The site on HypA from Actinomycetes, a hydrogenase maturation factor, posed a problem of mixed chemistry. Its strands and loops placed acidic and basic side chains beside a tryptophan, cysteines and aliphatic groups, so an antibody Fv settling there met charged and nonpolar surface within a single footprint.

Target sequence: MHELGITQGIAEAVLDAVADARVTCVHLEIGRLSGVVADSVRFCFDLVAEGTALEGARLEIAEPAGWGACRDCGNEFDVTGPIALCRCGGGDVAVLAGRELRIRSVEVE

Starting Fv: VH: QVQLVQSGAEVKKPGASVKVSCKAFGYTFTKFVIHWVRQAPGQGLEWVGWIIPADGTTNYAQKFQGRVTMTRDTSISTAYMELSRLRSDDTAVYYCARLPPGIEARVIWGQGTMVTVSS VL: DIQMTQSPSSVSASVGDRVTIACRASESVNKYLNWYQQRPGKAPQLLIYAASNLLSGVPSRFSGSGSGTDFTLTINSLQPEDFATYYCQQRAYKTRTFGGGTKLEIK

Modelled complex:
Amino acid sequence: MHELGITQGIAEAVLDAVADARVTCVHLEIGRLSGVVADSVRFCFDLVAEGTALEGARLEIAEPAGWGACRDCGNEFDVTGPIALCRCGGGDVAVLAGRELRIRSVEVE
Amino acid sequence: QVQLVQSGAEVKKPGASVKVSCKAFGYTFTKFVIHWVRQAPGQGLEWVGWIIPADGTTNYAQKFQGRVTMTRDTSISTAYMELSRLRSDDTAVYYCARLPPGIEARVIWGQGTMVTVSS
Amino acid sequence: DIQMTQSPSSVSASVGDRVTIACRASESVNKYLNWYQQRPGKAPQLLIYAASNLLSGVPSRFSGSGSGTDFTLTINSLQPEDFATYYCQQRAYKTRTFGGGTKLEIK
């Protein structure tokens, strides 16, 4: 389960950053184009957090939508899949949002 | 709040260049295309070009090709438009804007920068 | 670049009148046409996008129609705040083009 490995990496990064502090909330960004399923990360987080400073912490996940701009015609549009095609027929699209996979912030006691 | 704040008015002589800045506030600068539009006194709107701040890709109206350069500095969330070989008919208010494609309905305009070209 | 031709260039009308403004493109722009209103001394504001879609908060007396090369903006029952200049703008191609504008003046 690749979300388990991702969640373990997130937990390690948080625990390294907070040292001895007790964590009350972890804020993540998981873009809709990241290939990572936010609900699976939520499930894995409860498992990974057991016995650590993360146990009992809330997990808040923002899921930014895919967004792009066509380099040929400058149109901006939603990107919903792995291949972004502009309505002009162009495939040269700058993906400006939706690929996030990061920790935004951590709340501690 | 979302806003675009432009540099102040400029007075230039024919043959000179002008560089107008447009600083973005309240949103992720690299997420949206920036357009430049000008309006001569008492005249209509004229599109100058666009820039994609994320990578610097530009496109210009044919009329301005070879005289306009659009750039940006993402570290300070600022777009620039430079117009060279100025002539008196370049006298106009120059706007930067986010012109929406049909989502997040709001058009955001800068306050405009008056550029006056006179000898 | 695509040429956008608006007609008329100006129109005088009274409060309560119905006004139709035309915009013609030199090549097909499909439905990728916007209408803007500009009041004196103010930046333009979007009224209609994709030929016929009213922006939220725009009064229902405004409507847009057309596709391809021929488009209209219609204002039913003019109000005092509608006296302004109106621009069409295409966004179908890599460049953008505004029409020359139509100034709507009180009679």

Everything said here about binding, structures and outcomes alike, came from computational prediction rather than measurement. Residues were numbered sequentially along each chain, not by an antibody scheme, and those of the binder are marked VH or VL. Each step was made on and compared with the reference, the best design up to that point.

## Step 1: VH position 33

VH V33Q replaced a CDR-H1 valine that lay against target Glu76 and shared a backbone hydrogen bond with it. If this substitution was made, the Fv was predicted to bind far worse. No reliable pose emerged, but a longer, polar side chain plausibly crowded the close approach that the hydrogen bond required. The starting design remained the reference.

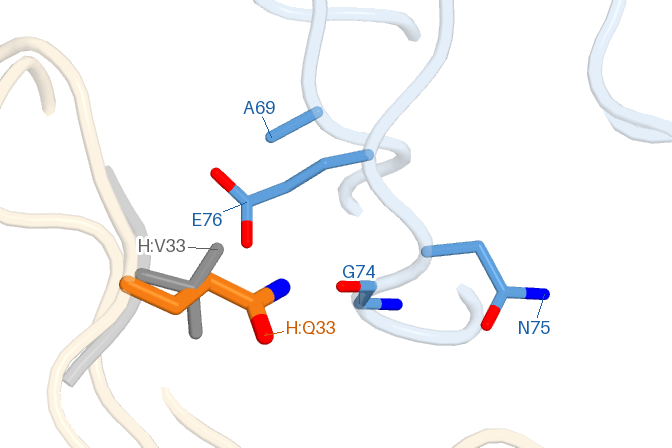
VH V33Q laid onto the reference pose, with the old side chain gray, the new one orange, and target Ala69, Gly74, Asn75 and Glu76 blue. Throughout, dashed lines are the polar contacts of just the one model drawn; the description keeps to bonds found in a majority of the models.

## Step 2: VH 52 and VL 94

VH I52Y/VL K94S changed a CDR-H2 isoleucine resting on target Ala69 and Arg71, and a CDR-L3 lysine that grazed target Asp72 and Cys73. This pair within the binding region strongly disfavored predicted binding and was dropped. The variant could not be placed with confidence. Tyrosine may have been too bulky for the isoleucine's space, although either substitution could have been responsible.

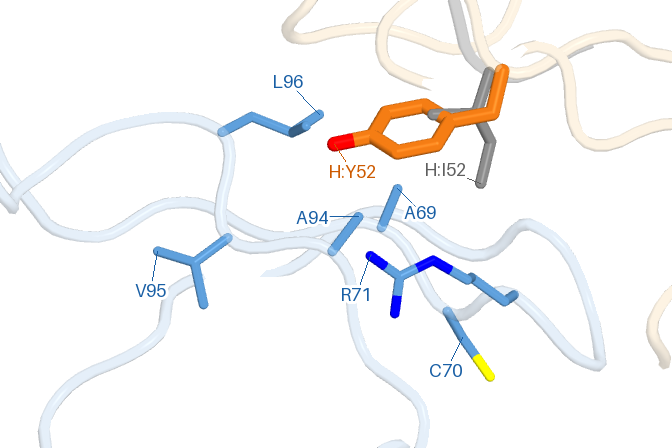
VH I52Y laid onto the reference pose, near target Ala69, Arg71 and Leu96.

## Step 3: VL position 93

VL Y93I exchanged a CDR-L3 tyrosine, only marginally in contact with target Cys73, for a branched aliphatic residue. When modeled, it appeared to impair binding severely, and tyrosine was kept. The pose was uncertain, and so faint a contact did not explain the loss. The ring may have supported the shape of its own loop.

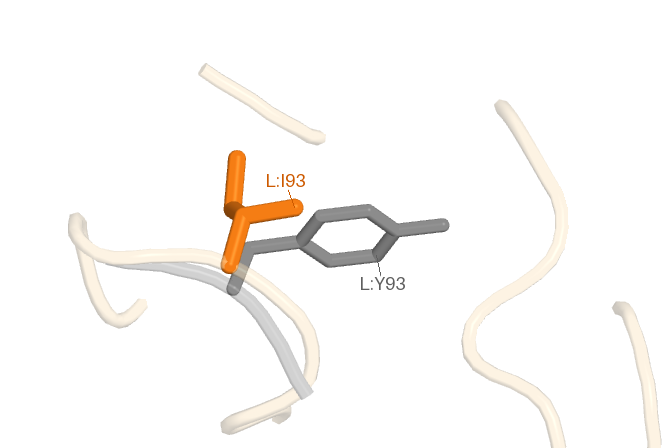
VL Y93I, with no target residue near enough to be drawn.

## Step 4: VH position 57

VH T57Q lengthened a CDR-H2 side chain that leaned on target Arg71. With glutamine, the predicted affinity fell sharply, and the reference stood. No dependable complex was obtained. Both residues are neutral and polar, which suggested that threonine's short, branched shape mattered more than its polarity.

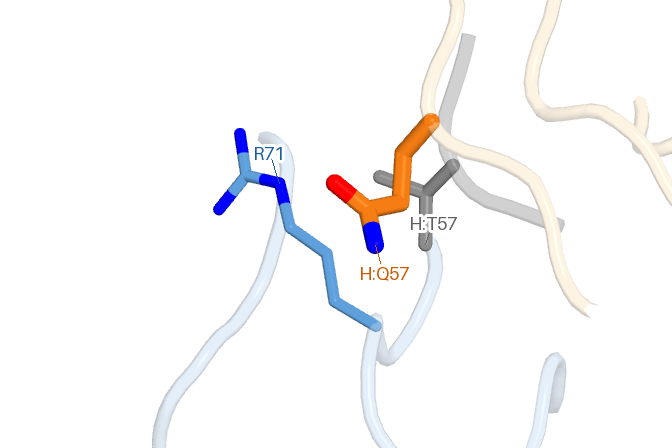
VH T57Q beside target Arg71.

## Step 5: VH 57 and VL 32

VH T57N/VL Y32A altered the same threonine on target Arg71, together with a CDR-L1 tyrosine lying against target Arg87. If both substitutions were made, the Fv was expected to bind much more weakly, so neither was retained. Its position on the target was unresolved. Packing against both arginines may have suffered, but the two effects could not be separated.

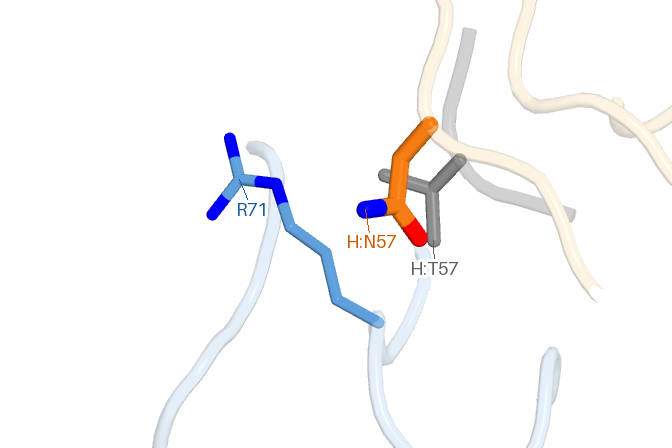
VH T57N beside target Arg71.

## Step 6: VH position 101

VH P101N removed a CDR-H3 proline that contacted target Trp67 and Glu76. Asparagine in this part of the binding region disfavored computed binding, and proline stayed. There was no trustworthy pose to inspect. Proline restricts the backbone and offers a small nonpolar ring, and the flexible, polar asparagine presumably gave up both properties.

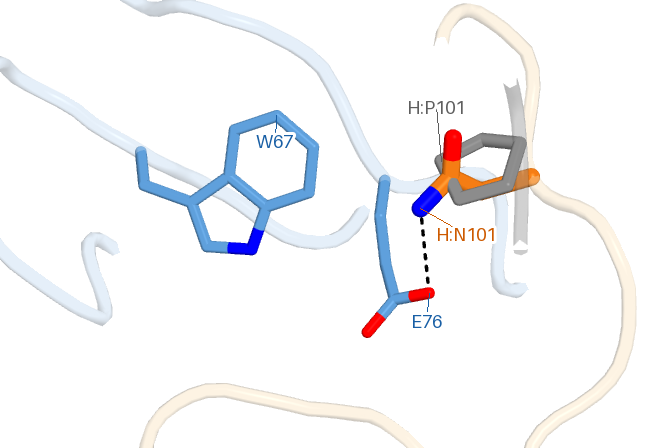
VH P101N with target Trp67 and Glu76.

## Step 7: VH 31 and 54

VH K31E/A54L reversed the charge of a CDR-H1 lysine and enlarged a CDR-H2 alanine. The lysine had rested on target Trp67 and made a backbone hydrogen bond to it, while the alanine scarcely reached target Leu96. Modeled together, the substitutions appeared to enhance binding, and the variant became the reference.

VH Leu54 now packed against target Leu96. VH Glu31 traded the tryptophan contacts for packing on target Ala97, close to the like charge of target Glu100. Added nonpolar contact between the leucines was a reasonable explanation for the gain, but neither substitution was tested alone.

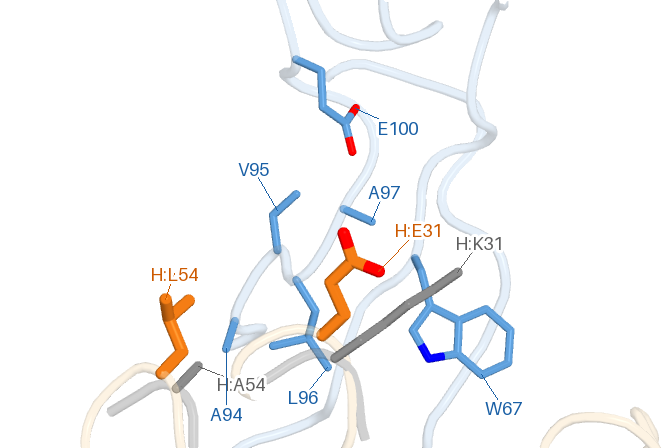
VH K31E/A54L with target Trp67, Leu96, Ala97 and Glu100.

## Step 8: VH position 57

VH T57Y put an aromatic ring where threonine met target Arg71. With tyrosine, the computed affinity dropped steeply, and the substitution was discarded. No convincing pose was found. Although tyrosine can stack on arginine, this result and the glutamine variant both suggested little room for anything larger than threonine.

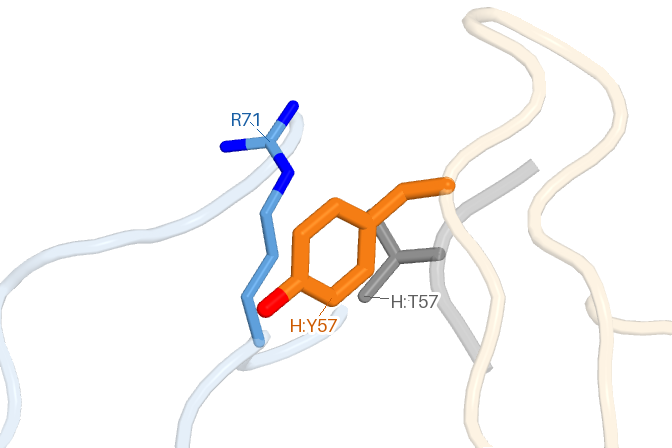
VH T57Y beside target Arg71.

## Step 9: VH position 30

VH T30I replaced a CDR-H1 threonine that only brushed target Leu96. If isoleucine was introduced, the Fv was predicted to bind worse, leaving the reference unchanged. The binding geometry was uncertain, and the earlier contacts offered no explanation. A nearby target leucine was evidently not enough to make a more hydrophobic residue useful.

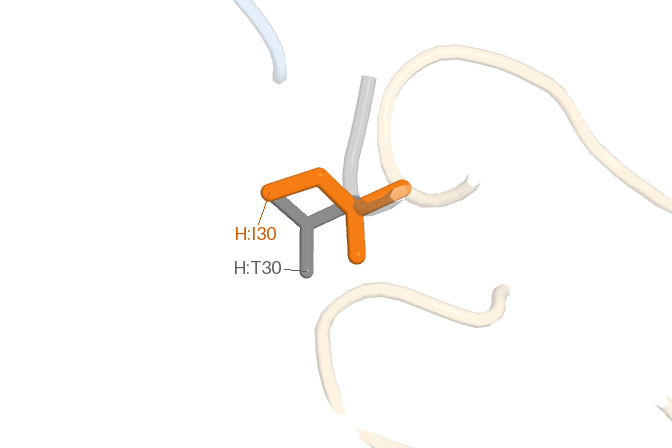
VH T30I, with no target residue close enough to appear.

## Step 10: VH 31 and VL 93

VH E31Y/VL Y93W changed the glutamate that sat on target Ala97 near Glu100, and the tyrosine at the fringe of target Cys73. These larger aromatics within the binding region disfavored predicted binding and were not adopted. Their contacts could not be assigned reliably. Any relief of charge repulsion was apparently outweighed, perhaps by added bulk at one position or both.

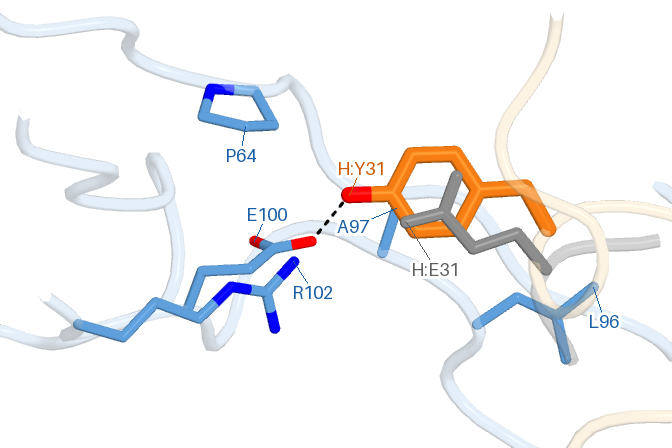
VH E31Y with target Leu96, Ala97, Glu100 and Arg102.

## Step 11: VH 52 and VL 32

VH I52V/VL Y32K shortened the isoleucine on target Ala69 and Arg71 and replaced the tyrosine on target Arg87 with lysine. The modeled combination appeared to impair binding greatly and was set aside. It gave no well-defined complex. Valine may have left a packing gap, and lysine may have repelled target Arg87, but the share of each remained unknown.

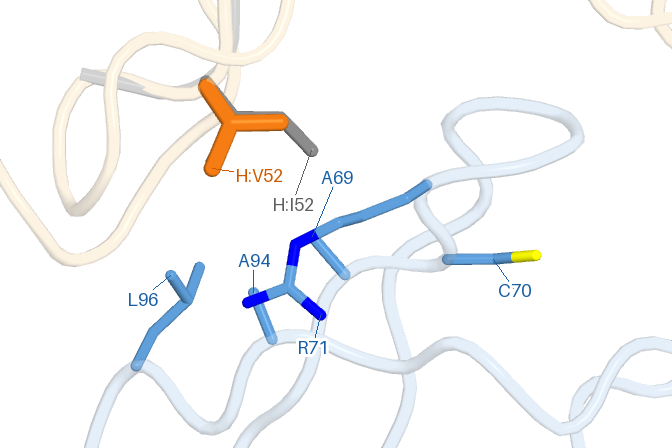
VH I52V with target Ala69, Arg71 and Leu96.

## Step 12: VH position 55

VH D55T removed the CDR-H2 carboxylate that formed a salt bridge with target Arg71. With threonine, the expected affinity fell far below that of the reference, and aspartate was retained. Although no secure pose was available, loss of the ion pair was the simplest inference, since a neutral hydroxyl cannot balance an arginine's charge.

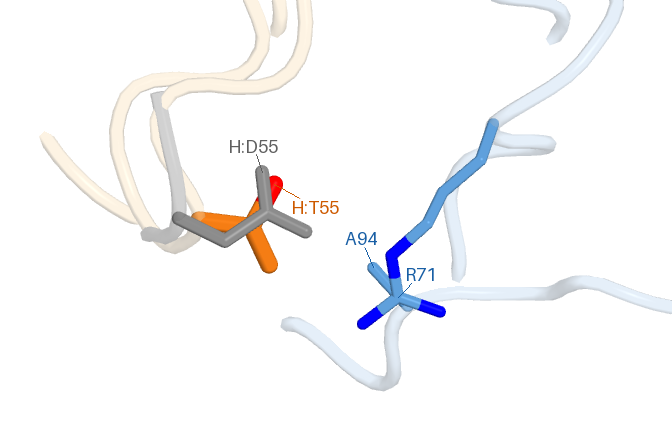
VH D55T with target Arg71 and Ala94.

## Step 13: VH position 32

VH F32R replaced a CDR-H1 phenylalanine that, in this reference, made only glancing contact with target Trp67, Glu76 and Leu96. If arginine took its place, the Fv was predicted to bind better, and this variant became the reference. The new side chain lay against target Glu76 and formed a salt bridge with it. Exchanging a loosely engaged ring for a complementary charge probably accounted for the gain.

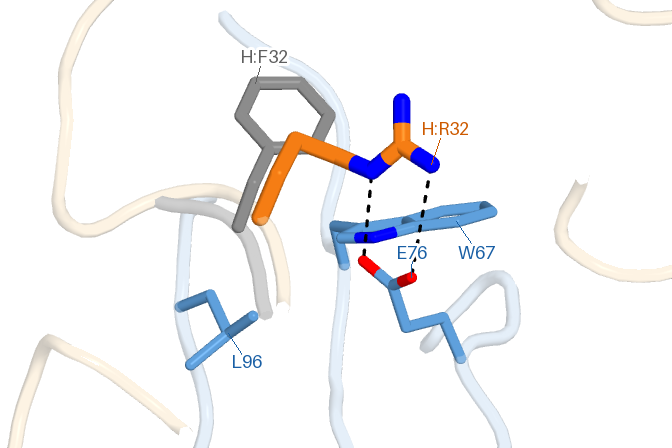
VH F32R with target Trp67, Glu76 and Leu96.

## Step 14: VL position 91

VL R91D reversed a charge in CDR-L3. The arginine had made a hydrogen bond to target Asn75 and a backbone hydrogen bond to target Arg87, whose positive charge lay close to its own. Aspartate at this point in the binding region favored computed binding and was carried into the new reference.

VL Asp91 kept the backbone bond and formed a salt bridge with target Arg87, so repulsion had probably become attraction. Other contacts shifted as well. VH Trp50 gained packing on target Asp72 and a hydrogen bond to the backbone of target Cys73, and VH Pro101 gained target Asn75 while losing Trp67. VH Arg32 lost both its packing and its salt bridge with target Glu76.

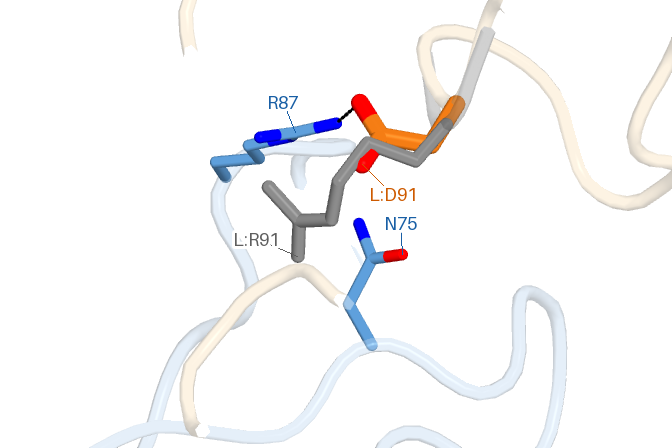
VL R91D with target Asn75 and Arg87.

## Step 15: VH position 101

VH P101Y replaced the proline, which by now touched target Asn75 and Arg87 and shared a main-chain hydrogen bond with target Glu76. As modeled, tyrosine appeared to impair binding and was not kept. It lay on target Trp67 and Glu76 but lacked that hydrogen bond. VH Trp50 lost its newly gained contacts, and VH Ile103 came away from target Trp67, suggesting that a larger residue with a freer backbone had unsettled its neighbors.

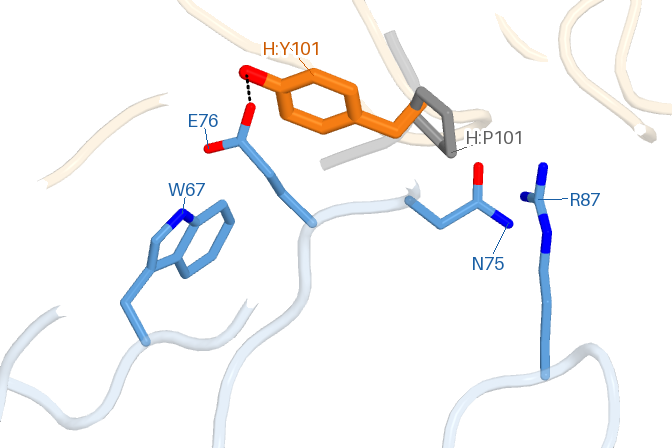
VH P101Y with target Trp67, Asn75, Glu76 and Arg87.

## Step 16: VH 32 and VL 95

VH R32F/VL T95V restored phenylalanine where arginine now only skimmed target Trp67, Glu76 and Leu96, and changed a CDR-L3 threonine that had no persistent target contact. With this pair, the predicted affinity stayed about where it was, and the reference was kept. Each new residue was as loosely engaged as the old, though VH Ile103 gained contact with target Glu76. The arginine's earlier advantage had seemingly lapsed along with its salt bridge.

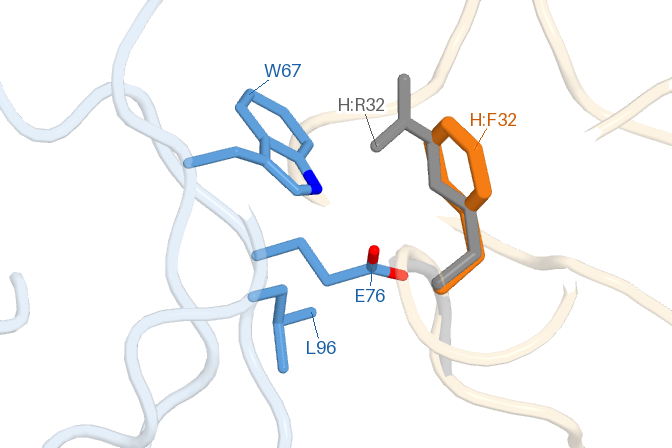
VH R32F with target Trp67, Glu76 and Leu96.

## Step 17: VH position 59

VH N59R replaced a CDR-H2 asparagine in slight contact with target Asp72. If this substitution was made, the Fv was expected to bind about equally well, and it was not carried forward. The arginine donated a hydrogen bond to the backbone of target Asp72, against which VL Lys94 now also rested. The cost of desolvating and ordering a long side chain may have offset these additions.

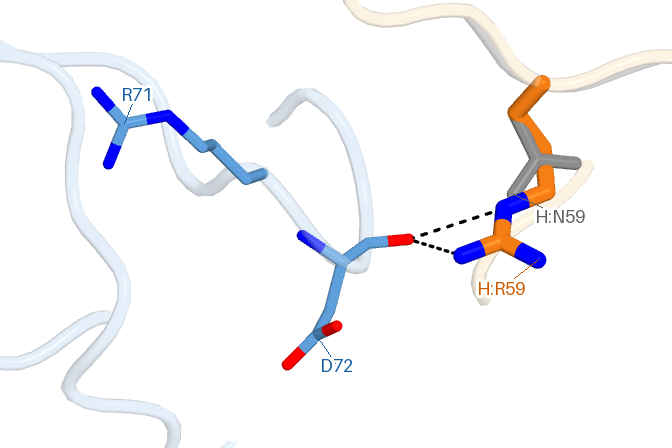
VH N59R with target Arg71 and Asp72.

## Step 18: VH 50 and 101

VH W50T/P101H removed the CDR-H2 tryptophan that spanned target Arg71 to Gly74 and hydrogen-bonded to the Cys73 backbone, along with the proline engaging target Asn75, Glu76 and Arg87. This pair within the binding region disfavored predicted binding, and the reference stood. VH Thr50 made no lasting target contact, VH His101 lay on target Trp67 and Glu76, and VH Ile103 lost its contact with target Trp67. Threonine was probably too small to cover the loop, but histidine also echoed the tyrosine of step 15, so both may have contributed.

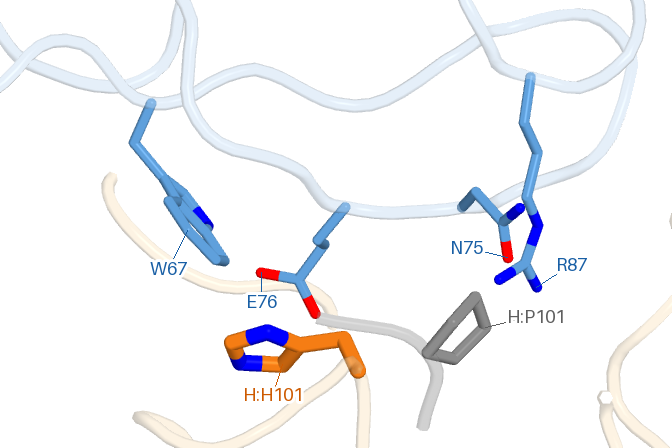
VH P101H with target Trp67, Asn75, Glu76 and Arg87.

## The resulting design and its site

The best design overall was that of step 14, carrying VH K31E/F32R/A54L and VL R91D. It was predicted to bind far better than the starting Fv, with moderate confidence in the modeled interface.

Final Fv: VH: QVQLVQSGAEVKKPGASVKVSCKAFGYTFTERVIHWVRQAPGQGLEWVGWIIPLDGTTNYAQKFQGRVTMTRDTSISTAYMELSRLRSDDTAVYYCARLPPGIEARVIWGQGTMVTVSS VL: DIQMTQSPSSVSASVGDRVTIACRASESVNKYLNWYQQRPGKAPQLLIYAASNLLSGVPSRFSGSGSGTDFTLTINSLQPEDFATYYCQQDAYKTRTFGGGTKLEIK

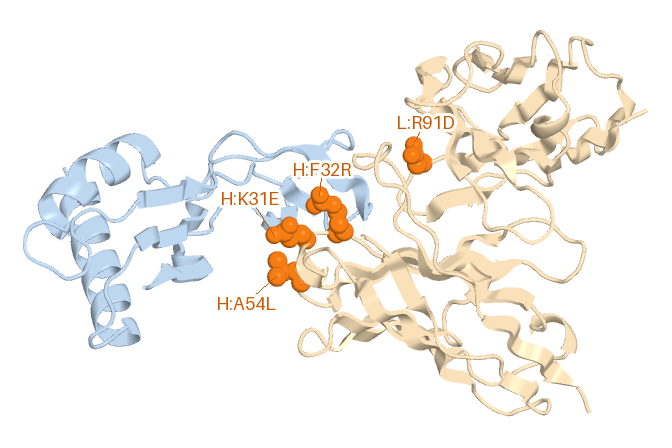
The whole final complex, with the target pale blue, the binder pale orange and side chains that differ from the start as orange spheres.

The predictions favored a binder that met target Arg71 and Arg87 each with a carboxylate and close packing. VH Asp55 paired with target Arg71, flanked by the branched VH Ile52 and compact VH Thr57, while VL Asp91 paired with target Arg87 beside the aromatic VL Tyr32. Along the intervening target segment, the models favored the broad ring of VH Trp50 over Arg71 to Gly74, and the small VH Val33 and rigid VH Pro101 at Glu76, both making backbone hydrogen bonds. Aliphatic VH Leu54 and VH Ile103 covered target Leu96 and Trp67, respectively, although the leucine's benefit was seen only together with VH Glu31.

The predictions argued against a positive charge facing target Arg87, loss of the acid at VH 55, larger residues at VH 33 or 57, and the replacements tried for VH Pro101. Light contact did not guarantee freedom to substitute: VH 32 and 59 tolerated change, whereas isoleucine at VH 30 or VL 93 weakened predicted binding.